# Fitting a nanobody to a putative pre-16S rRNA nuclease

The target is a putative pre-16S rRNA nuclease from the Bacteroidota/Chlorobiota group, and the sequence here may be one domain of it. The site is mostly helical and mixes hydrophobic, polar and charged side chains.

Target sequence: MGRIMCFDYGSKRIGVAVTDELRIISSPLATCPSNEIFDFITTYLIDHVVNKFIVGMPIDMRGKNTHATNPTKDFINKLKKKYSHISIDTYDERLTSRIAKDAILLMGKNKKYRRNKSNIDKISASIILQSYLKRNEL

Starting nanobody: QWQLVESGGGLVQAGGSLRLSCTASGFTVSNRPVGWYRQTAGNEREWVAFILSPRLMIYADSVKGRFTISRDNAKNTVYLQMNSLKPEDTAVYYCATPNRREPDGLSWGQGTPVTVSS

Modelled complex:
Amino acid sequence: MGRIMCFDYGSKRIGVAVTDELRIISSPLATCPSNEIFDFITTYLIDHVVNKFIVGMPIDMRGKNTHATNPTKDFINKLKKKYSHISIDTYDERLTSRIAKDAILLMGKNKKYRRNKSNIDKISASIILQSYLKRNEL
Amino acid sequence: QWQLVESGGGLVQAGGSLRLSCTASGFTVSNRPVGWYRQTAGNEREWVAFILSPRLMIYADSVKGRFTISRDNAKNTVYLQMNSLKPEDTAVYYCATPNRREPDGLSWGQGTPVTVSS
Repeated sequence: MGRIMCFDYGSKRIGVAVTDELRIISSPLATCPSNEIFDFITTYLIDHVVNKFIVGMPIDMRGKNTHATNPTKDFINKLKKKYSHISIDTYDERLTSRIAKDAILLMGKNKKYRRNKSNIDKISASIILQSYLKRNEL
Repeated sequence: QWQLVESGGGLVQAGGSLRLSCTASGFTVSNRPVGWYRQTAGNEREWVAFILSPRLMIYADSVKGRFTISRDNAKNTVYLQMNSLKPEDTAVYYCATPNRREPDGLSWGQGTPVTVSS
């Protein structure tokens, strides 16, 4: 079984998380500048088998699109075009976004905000992926 | 209303261990992120370890491999197990949890002092 890679898309930075090969544990992997994401993915695939991408879909609490929805869809289309052999799913991140916001509150008391903010993005991706892995377990 | 109370601090020799406790009242910790921070004199508080979900714990680089954060839902308590302590771990340790009713968005405990002697 291959790994699942999950993205928390942003216009400037993308949070990245992956599972182990058995898809049991989700772990934060990287925060990547958006213009470097495809080089990052291609490099990772040299040494690792990834069979599925998950992209968090930014939808507001009423189920409506946000300003981030169309850029995220554009990212998904680029993934499909460049990695046509890897399946792509989206995941509704409405509830996992609250956990990520709570993490920001905990970490925001540190003067090293830039470094903590980078960690928050990859942690957000890991929370999305963890929620995806458990979606059928209740 | 909401209270967090830290305990377990004290004086310990370098290389020793301590377990800190953060006990909540007025709310449950089972579904909430909880963090440990520490503060030395003249410096701002710095994060140490967070428990964000049952399977997602993160640590500051300075404590990875030495400290472990855990939760006991039956006791409504979050622990910080501190092993291989160093003099630079000397600080007042605080726990915190998100609370939107607070001006800074966090409920804090009172702190528990830890001194690691060389």

Structures and outcomes alike are computed, not measured: each effect comes from comparing predicted interfaces. Every design makes one or two swaps in the incumbent, the best nanobody so far. Numbering is sequential along each chain, and residues belong to the nanobody unless marked as the target's.

## The binding loops: CDR1, CDR2 and CDR3

Design 1 pairs P33R in CDR1 with L52Q in CDR2. The starting nanobody cannot be placed reliably on the target, so neither old residue has known contacts. Would the pair be a gain or a loss for binding?

Prediction: A loss. The placement stays uncertain, so contacts cannot explain the result. The start remains the incumbent.

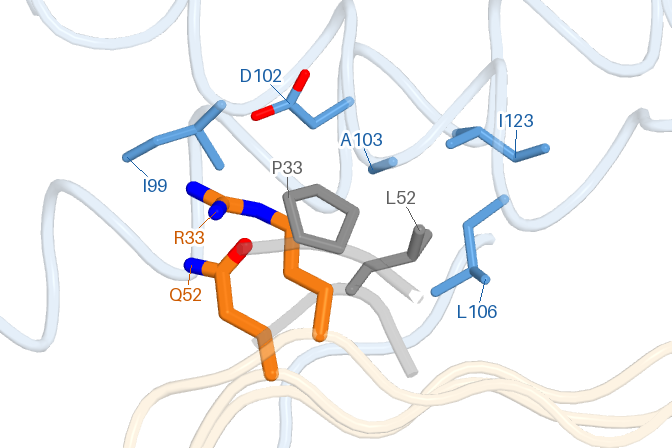
P33R and L52Q with target I99, D102, A103, L106 and I123; old side chains are gray, new ones orange and target residues blue. Throughout, dashed lines are the polar contacts of just the one model drawn; some don't hold up in repeat predictions, and the text doesn't count them.

Design 2 makes F50M and L56W in CDR2, again with no known contacts to go on. In which direction does affinity shift?

Prediction: Neither direction; affinity is likely about unchanged. Removing one aromatic side chain and adding another fails to settle the pose, and both swaps are dropped.

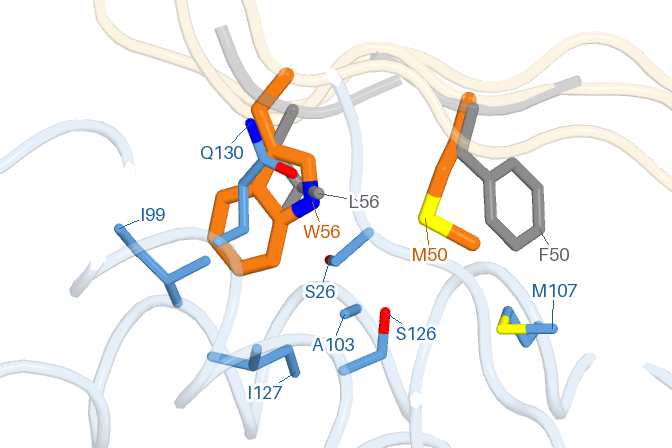
F50M and L56W, with the old binder laid onto the new pose, near target I99, A103, M107, I127 and Q130.

Design 3 makes D104F in CDR3, trading an acid with no established partner for an aromatic ring. True or false: binding changes very little?

Prediction: True. There is still no dependable pose, and the incumbent stands.

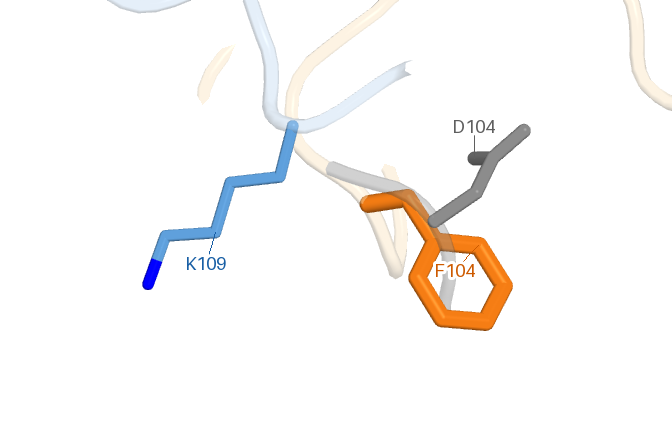
D104F with target K109.

Design 4 combines S53L in CDR2 with D104G, replacing two polar residues whose contacts are unknown. Is binding lost?

Prediction: No, it is gained, and this becomes the incumbent. A credible pose emerges, with L53 against target I99 and Q130, and G104 grazing target L105. Leucine may supply a hydrophobic anchor, though neither swap is tested alone.

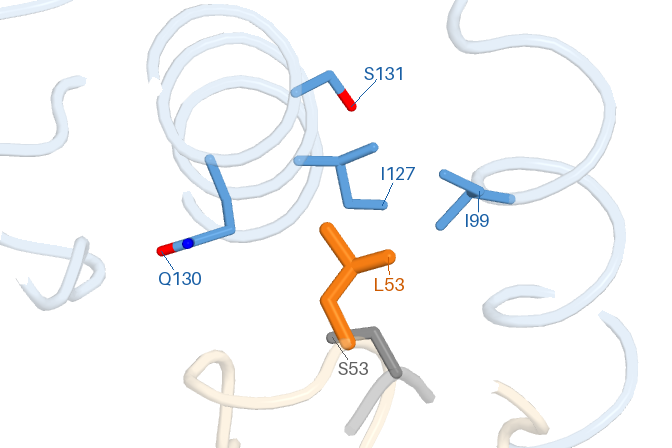
S53L with target I99, I127, Q130 and S131.

## The loop prolines and CDR2

Design 5 makes P33V, replacing a proline that rests against target D102. Would this be a gain or a loss for binding?

Prediction: A loss, so proline stays. The pose becomes uncertain again. Proline restricts the backbone, which may help to hold CDR1 in shape in this incumbent.

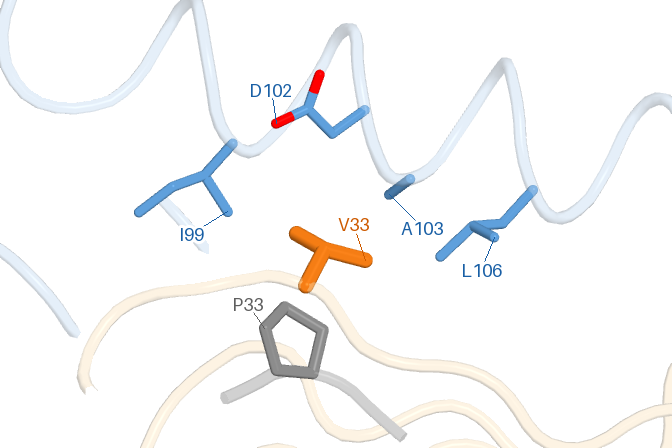
P33V with target I99, D102, A103 and L106.

Design 6 makes L52I, where leucine contacts target A103 and I127. Which way does affinity move?

Prediction: Neither way; it likely stays about level, and leucine is retained. I52 keeps target A103 but loses target I127. P33 gains target L106 and R100 gains target L105, while I58 leaves target P28. These exchanges may cancel out.

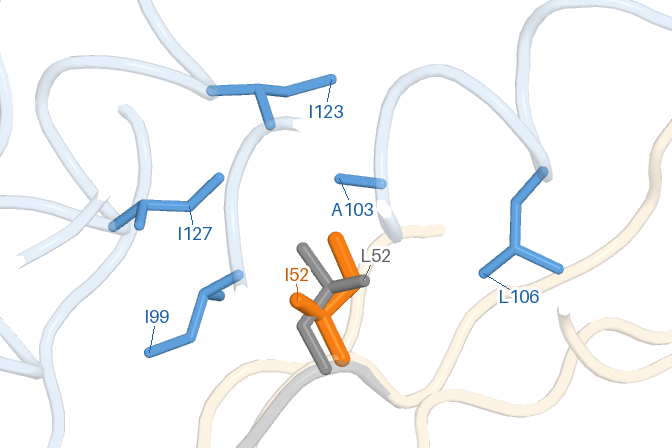
L52I with target I99, A103, L106, I123 and I127.

Design 7 makes P98K in CDR3, where proline lies against target D102 and L106. True or false: binding hardly differs from the incumbent's?

Prediction: False; modelled binding deteriorates, and the swap is discarded. No reliable pose remains. Lysine could in principle pair with target D102, but its long, charged chain may fit poorly beside the target's leucines.

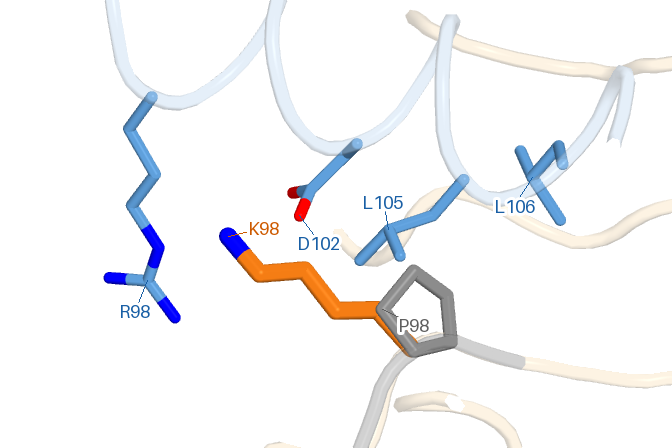
P98K, laid onto the earlier design's pose, with target R98, D102, L105 and L106.

Design 8 joins R55G in CDR2 with P98A. R55 contacts target I24, and P98 contacts target D102 and L106. Is binding lost with these smaller residues?

Prediction: No, it is gained, and both swaps enter the incumbent. G55 only brushes target I25 and Q130, while A98 meets target D102 and L105. L53 adds target I127 and S131, and the P54 backbone hydrogen-bonds to target Q130, although I58 leaves target P28. Together, the swaps may let CDR2 seat more closely.

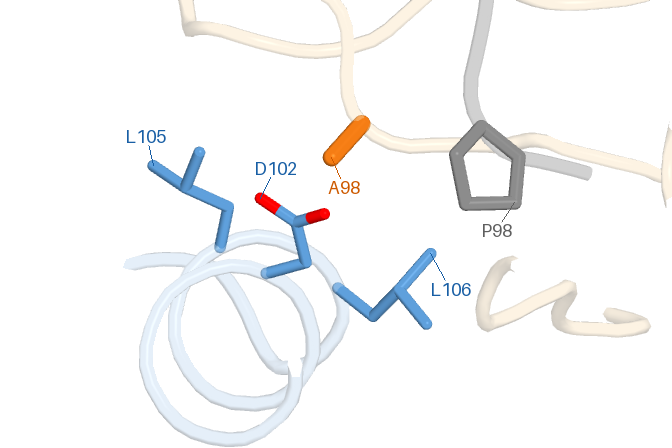
P98A with target D102, L105 and L106.

Design 9 makes P33K and P54L. P33 touches target I99 and D102, while P54 has its hydrogen bond to target Q130 and leans on target K134. Is this a gain or a loss for binding?

Prediction: A large loss, and neither swap is kept. The nanobody can no longer be placed with confidence. A charge beside target I99, a looser CDR2 backbone, or both could be responsible.

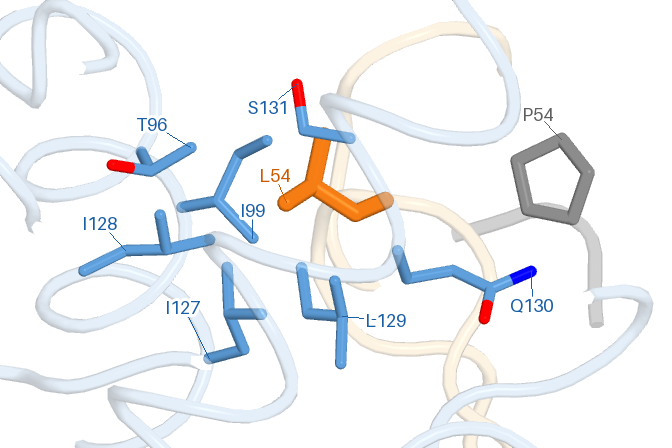
P54L, laid onto the earlier design's pose, with target residues including I99, I127, Q130 and S131.

Design 10 makes F50W, enlarging a ring that sits on target L106 and M107. In which direction does affinity shift?

Prediction: Downward; affinity likely drops, so F50 stays. W50 keeps both contacts and adds target N110 and Y113, and P33, W47 and L56 also gain partners. However, L53 loses target S131, and P54 loses target K134 and its hydrogen bond to target Q130. The larger ring may tilt that end of CDR2 away.

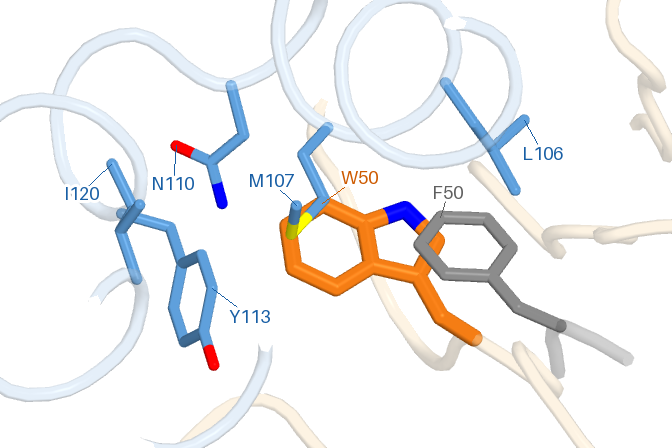
F50W with target L106, M107, N110, Y113 and I120.

Design 11 makes P33V in the present incumbent, where proline touches target I99 and D102. True or false: binding changes very little?

Prediction: False; computed binding improves, and V33 joins the incumbent. Valine keeps both contacts and adds target A103, while W47 gains target M107 and L52 gains target I99. Only R55G and P98A separate this from design 5, so that pair apparently creates a setting in which valine fits.

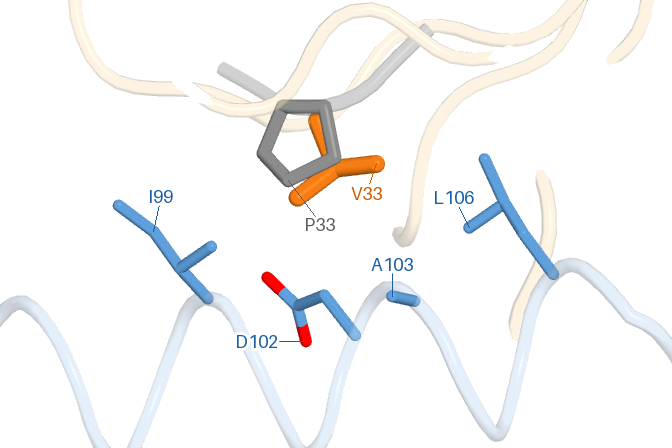
P33V with target I99, D102, A103 and L106.

## Side chains along CDR2 and CDR3

Design 12 makes L52F, where leucine now lies against target I99 and I127. Is binding lost?

Prediction: Yes, it declines sharply, and leucine stays. F52 meets target A103 and I123 instead. L56 gains target S126, but N31, W47 and P54 lose target L138, M107 and K134, respectively. The rigid ring probably fits leucine's space poorly and displaces the surrounding interface.

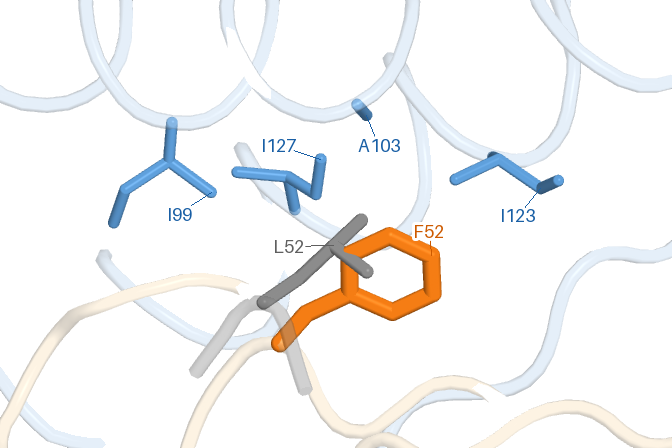
L52F with target I99, A103, I123 and I127.

Design 13 makes G55S, at a glycine that only skims target Q130. Would this be a gain or a loss for binding?

Prediction: A large loss, so glycine is kept. Serine presses against target Q130, but L52 loses target I99 and P54 loses target K134. In this pose, the loop may need a backbone shape or close approach that glycine allows most easily.

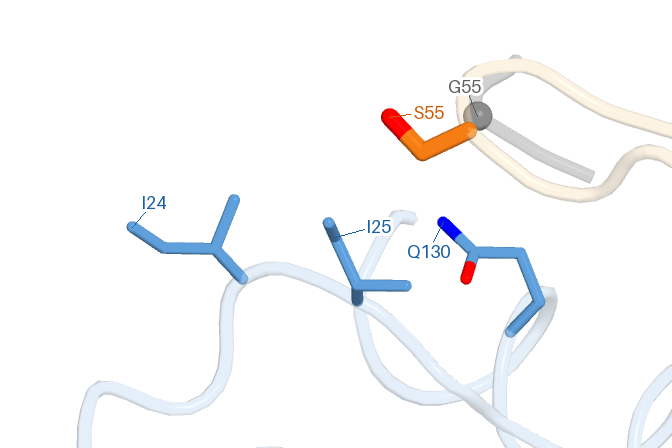
G55S with target I24, I25 and Q130.

Design 14 makes A98Y, where alanine contacts target D102. Which way does affinity move?

Prediction: Downward; it likely drops steeply, and alanine remains. The pose becomes unreliable, as it does with lysine here, suggesting that there is room only for a compact residue.

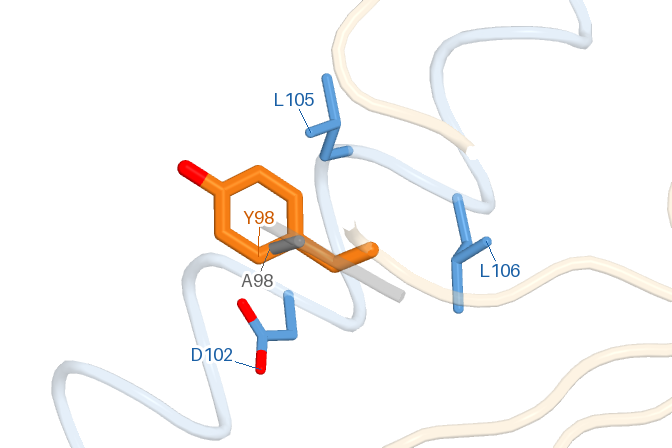
A98Y with target D102, L105 and L106.

Design 15 makes F50V, shrinking the side chain that covers target L106 and M107. True or false: binding is nearly unchanged?

Prediction: False; modelled binding deteriorates, and F50 stays. Valine scarcely reaches either partner, and L52 loses target I99. V33 gains target L106 and W47 forms hydrogen bonds with target M107 and N110, apparently without making up for the lost packing.

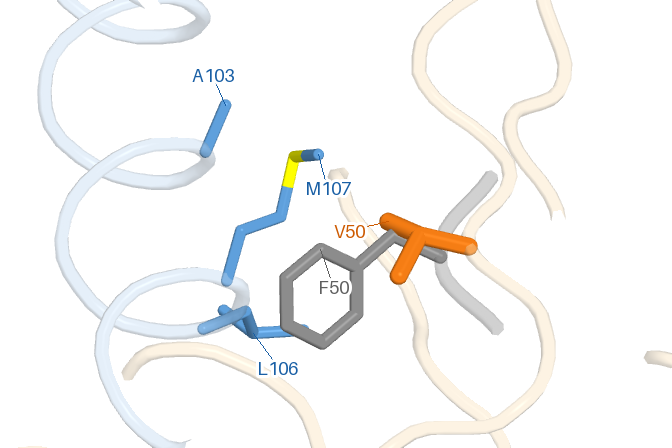
F50V with target A103, L106 and M107.

Design 16 makes G104A, adding a methyl group where glycine grazes target L105. Is binding lost?

Prediction: No, it is roughly preserved, and the incumbent stands. Alanine makes the same faint contact, which suggests a peripheral position.

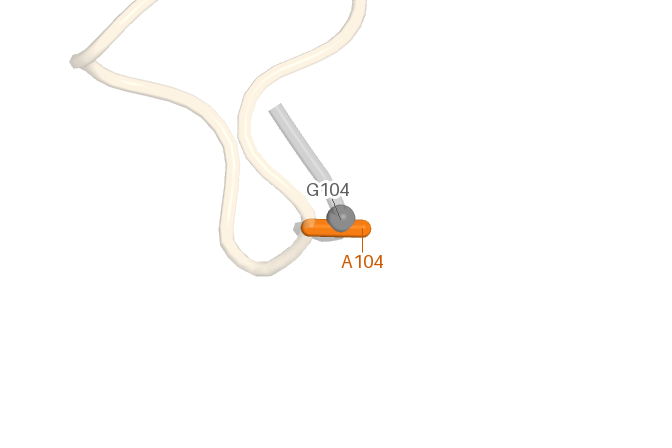
G104A, with no target residue close enough to be drawn.

## Position 30 in CDR1 and position 53 in CDR2

Design 17 makes S30R, at a serine with no consistent target contact. Would this be a gain or a loss for binding?

Prediction: A gain, and R30 enters the incumbent. Arginine hydrogen-bonds to the backbone of target E137, probably because its long side chain spans a gap that serine cannot.

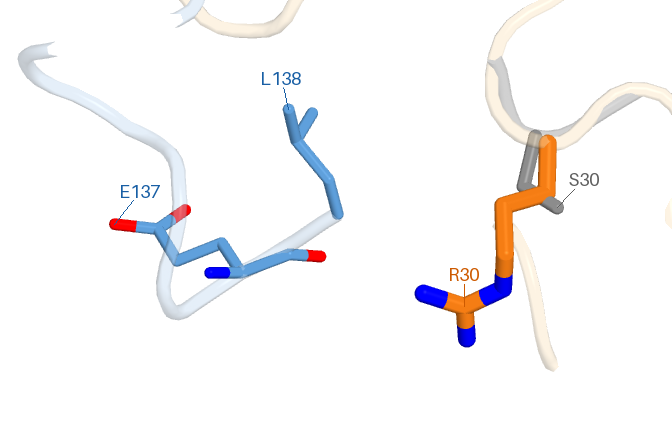
S30R with target E137 and L138.

Design 18 combines R30F with L53W. R30 holds the backbone of target E137, and L53 nestles among target I99, I127, Q130 and S131. In which direction does affinity shift?

Prediction: Downward; it likely drops a long way, and both swaps are rejected. F30 finds no steady partner. W53 keeps target I99 and Q130 but trades target I127 and S131 for target A100. N31 loses target L138, P54 loses its links to target Q130 and K134, and R100 approaches the like charge of target R98. Lost hydrogen bonds and excess bulk may both contribute.

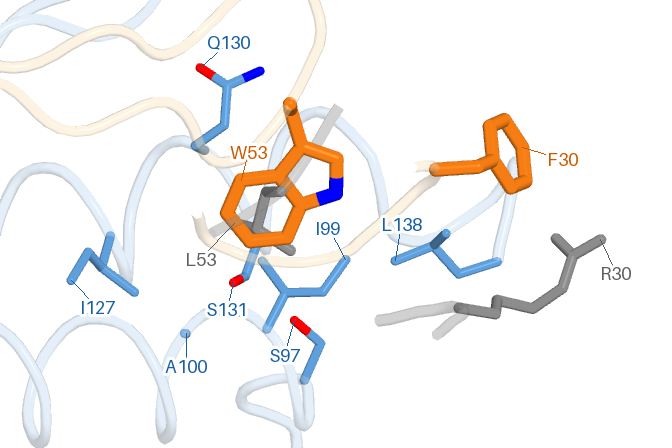
R30F and L53W with target residues including I99, A100, I127, Q130, S131 and L138.

## The whole interface

The best nanobody is design 17, carrying S30R, P33V, S53L, R55G, P98A and D104G. It has a confidently modelled interface and is predicted to bind far better than the start.

Final nanobody: QWQLVESGGGLVQAGGSLRLSCTASGFTVRNRVVGWYRQTAGNEREWVAFILLPGLMIYADSVKGRFTISRDNAKNTVYLQMNSLKPEDTAVYYCATANRREPGGLSWGQGTPVTVSS

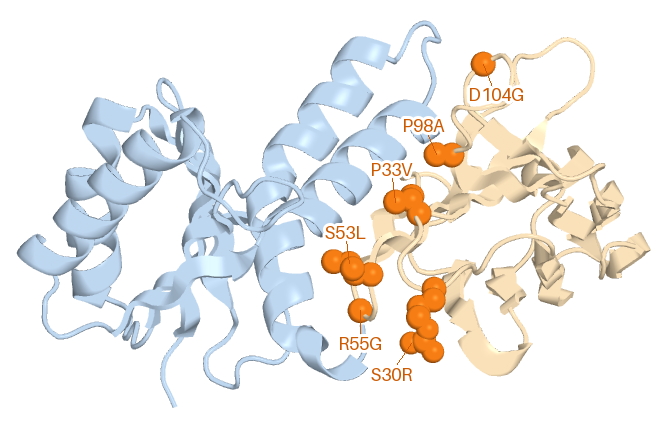
The final complex, with the target pale blue, the binder pale orange and side chains that differ from the start as orange spheres.

The predictions favor a hydrophobic center with closely matched sizes. F50 covers target L106 and M107, and does better than either valine or tryptophan. L52 and L53 share target I99 and I127, with isoleucine tolerated at 52 in an earlier incumbent. V33 meets target I99, D102, A103 and L106, but is favored only after R55G and P98A are in place.

Around that center, they favor compact residues: glycine at 55, alanine at 98, and P54 with its backbone hydrogen bond to target Q130. Longer polar side chains complete the modelled interface. R30 and framework Y37 hydrogen-bond to the backbones of target E137 and L106, respectively, and R100 forms a salt bridge with target D102.

The predictions argue against phenylalanine at 52, long or bulky residues at 98, and even serine at 55. Positive charge at 33 and tryptophan at 53 also look risky, though each appears only alongside another swap. Above all, they disfavor extra contacts that come at the cost of CDR2's fit against the target's helices.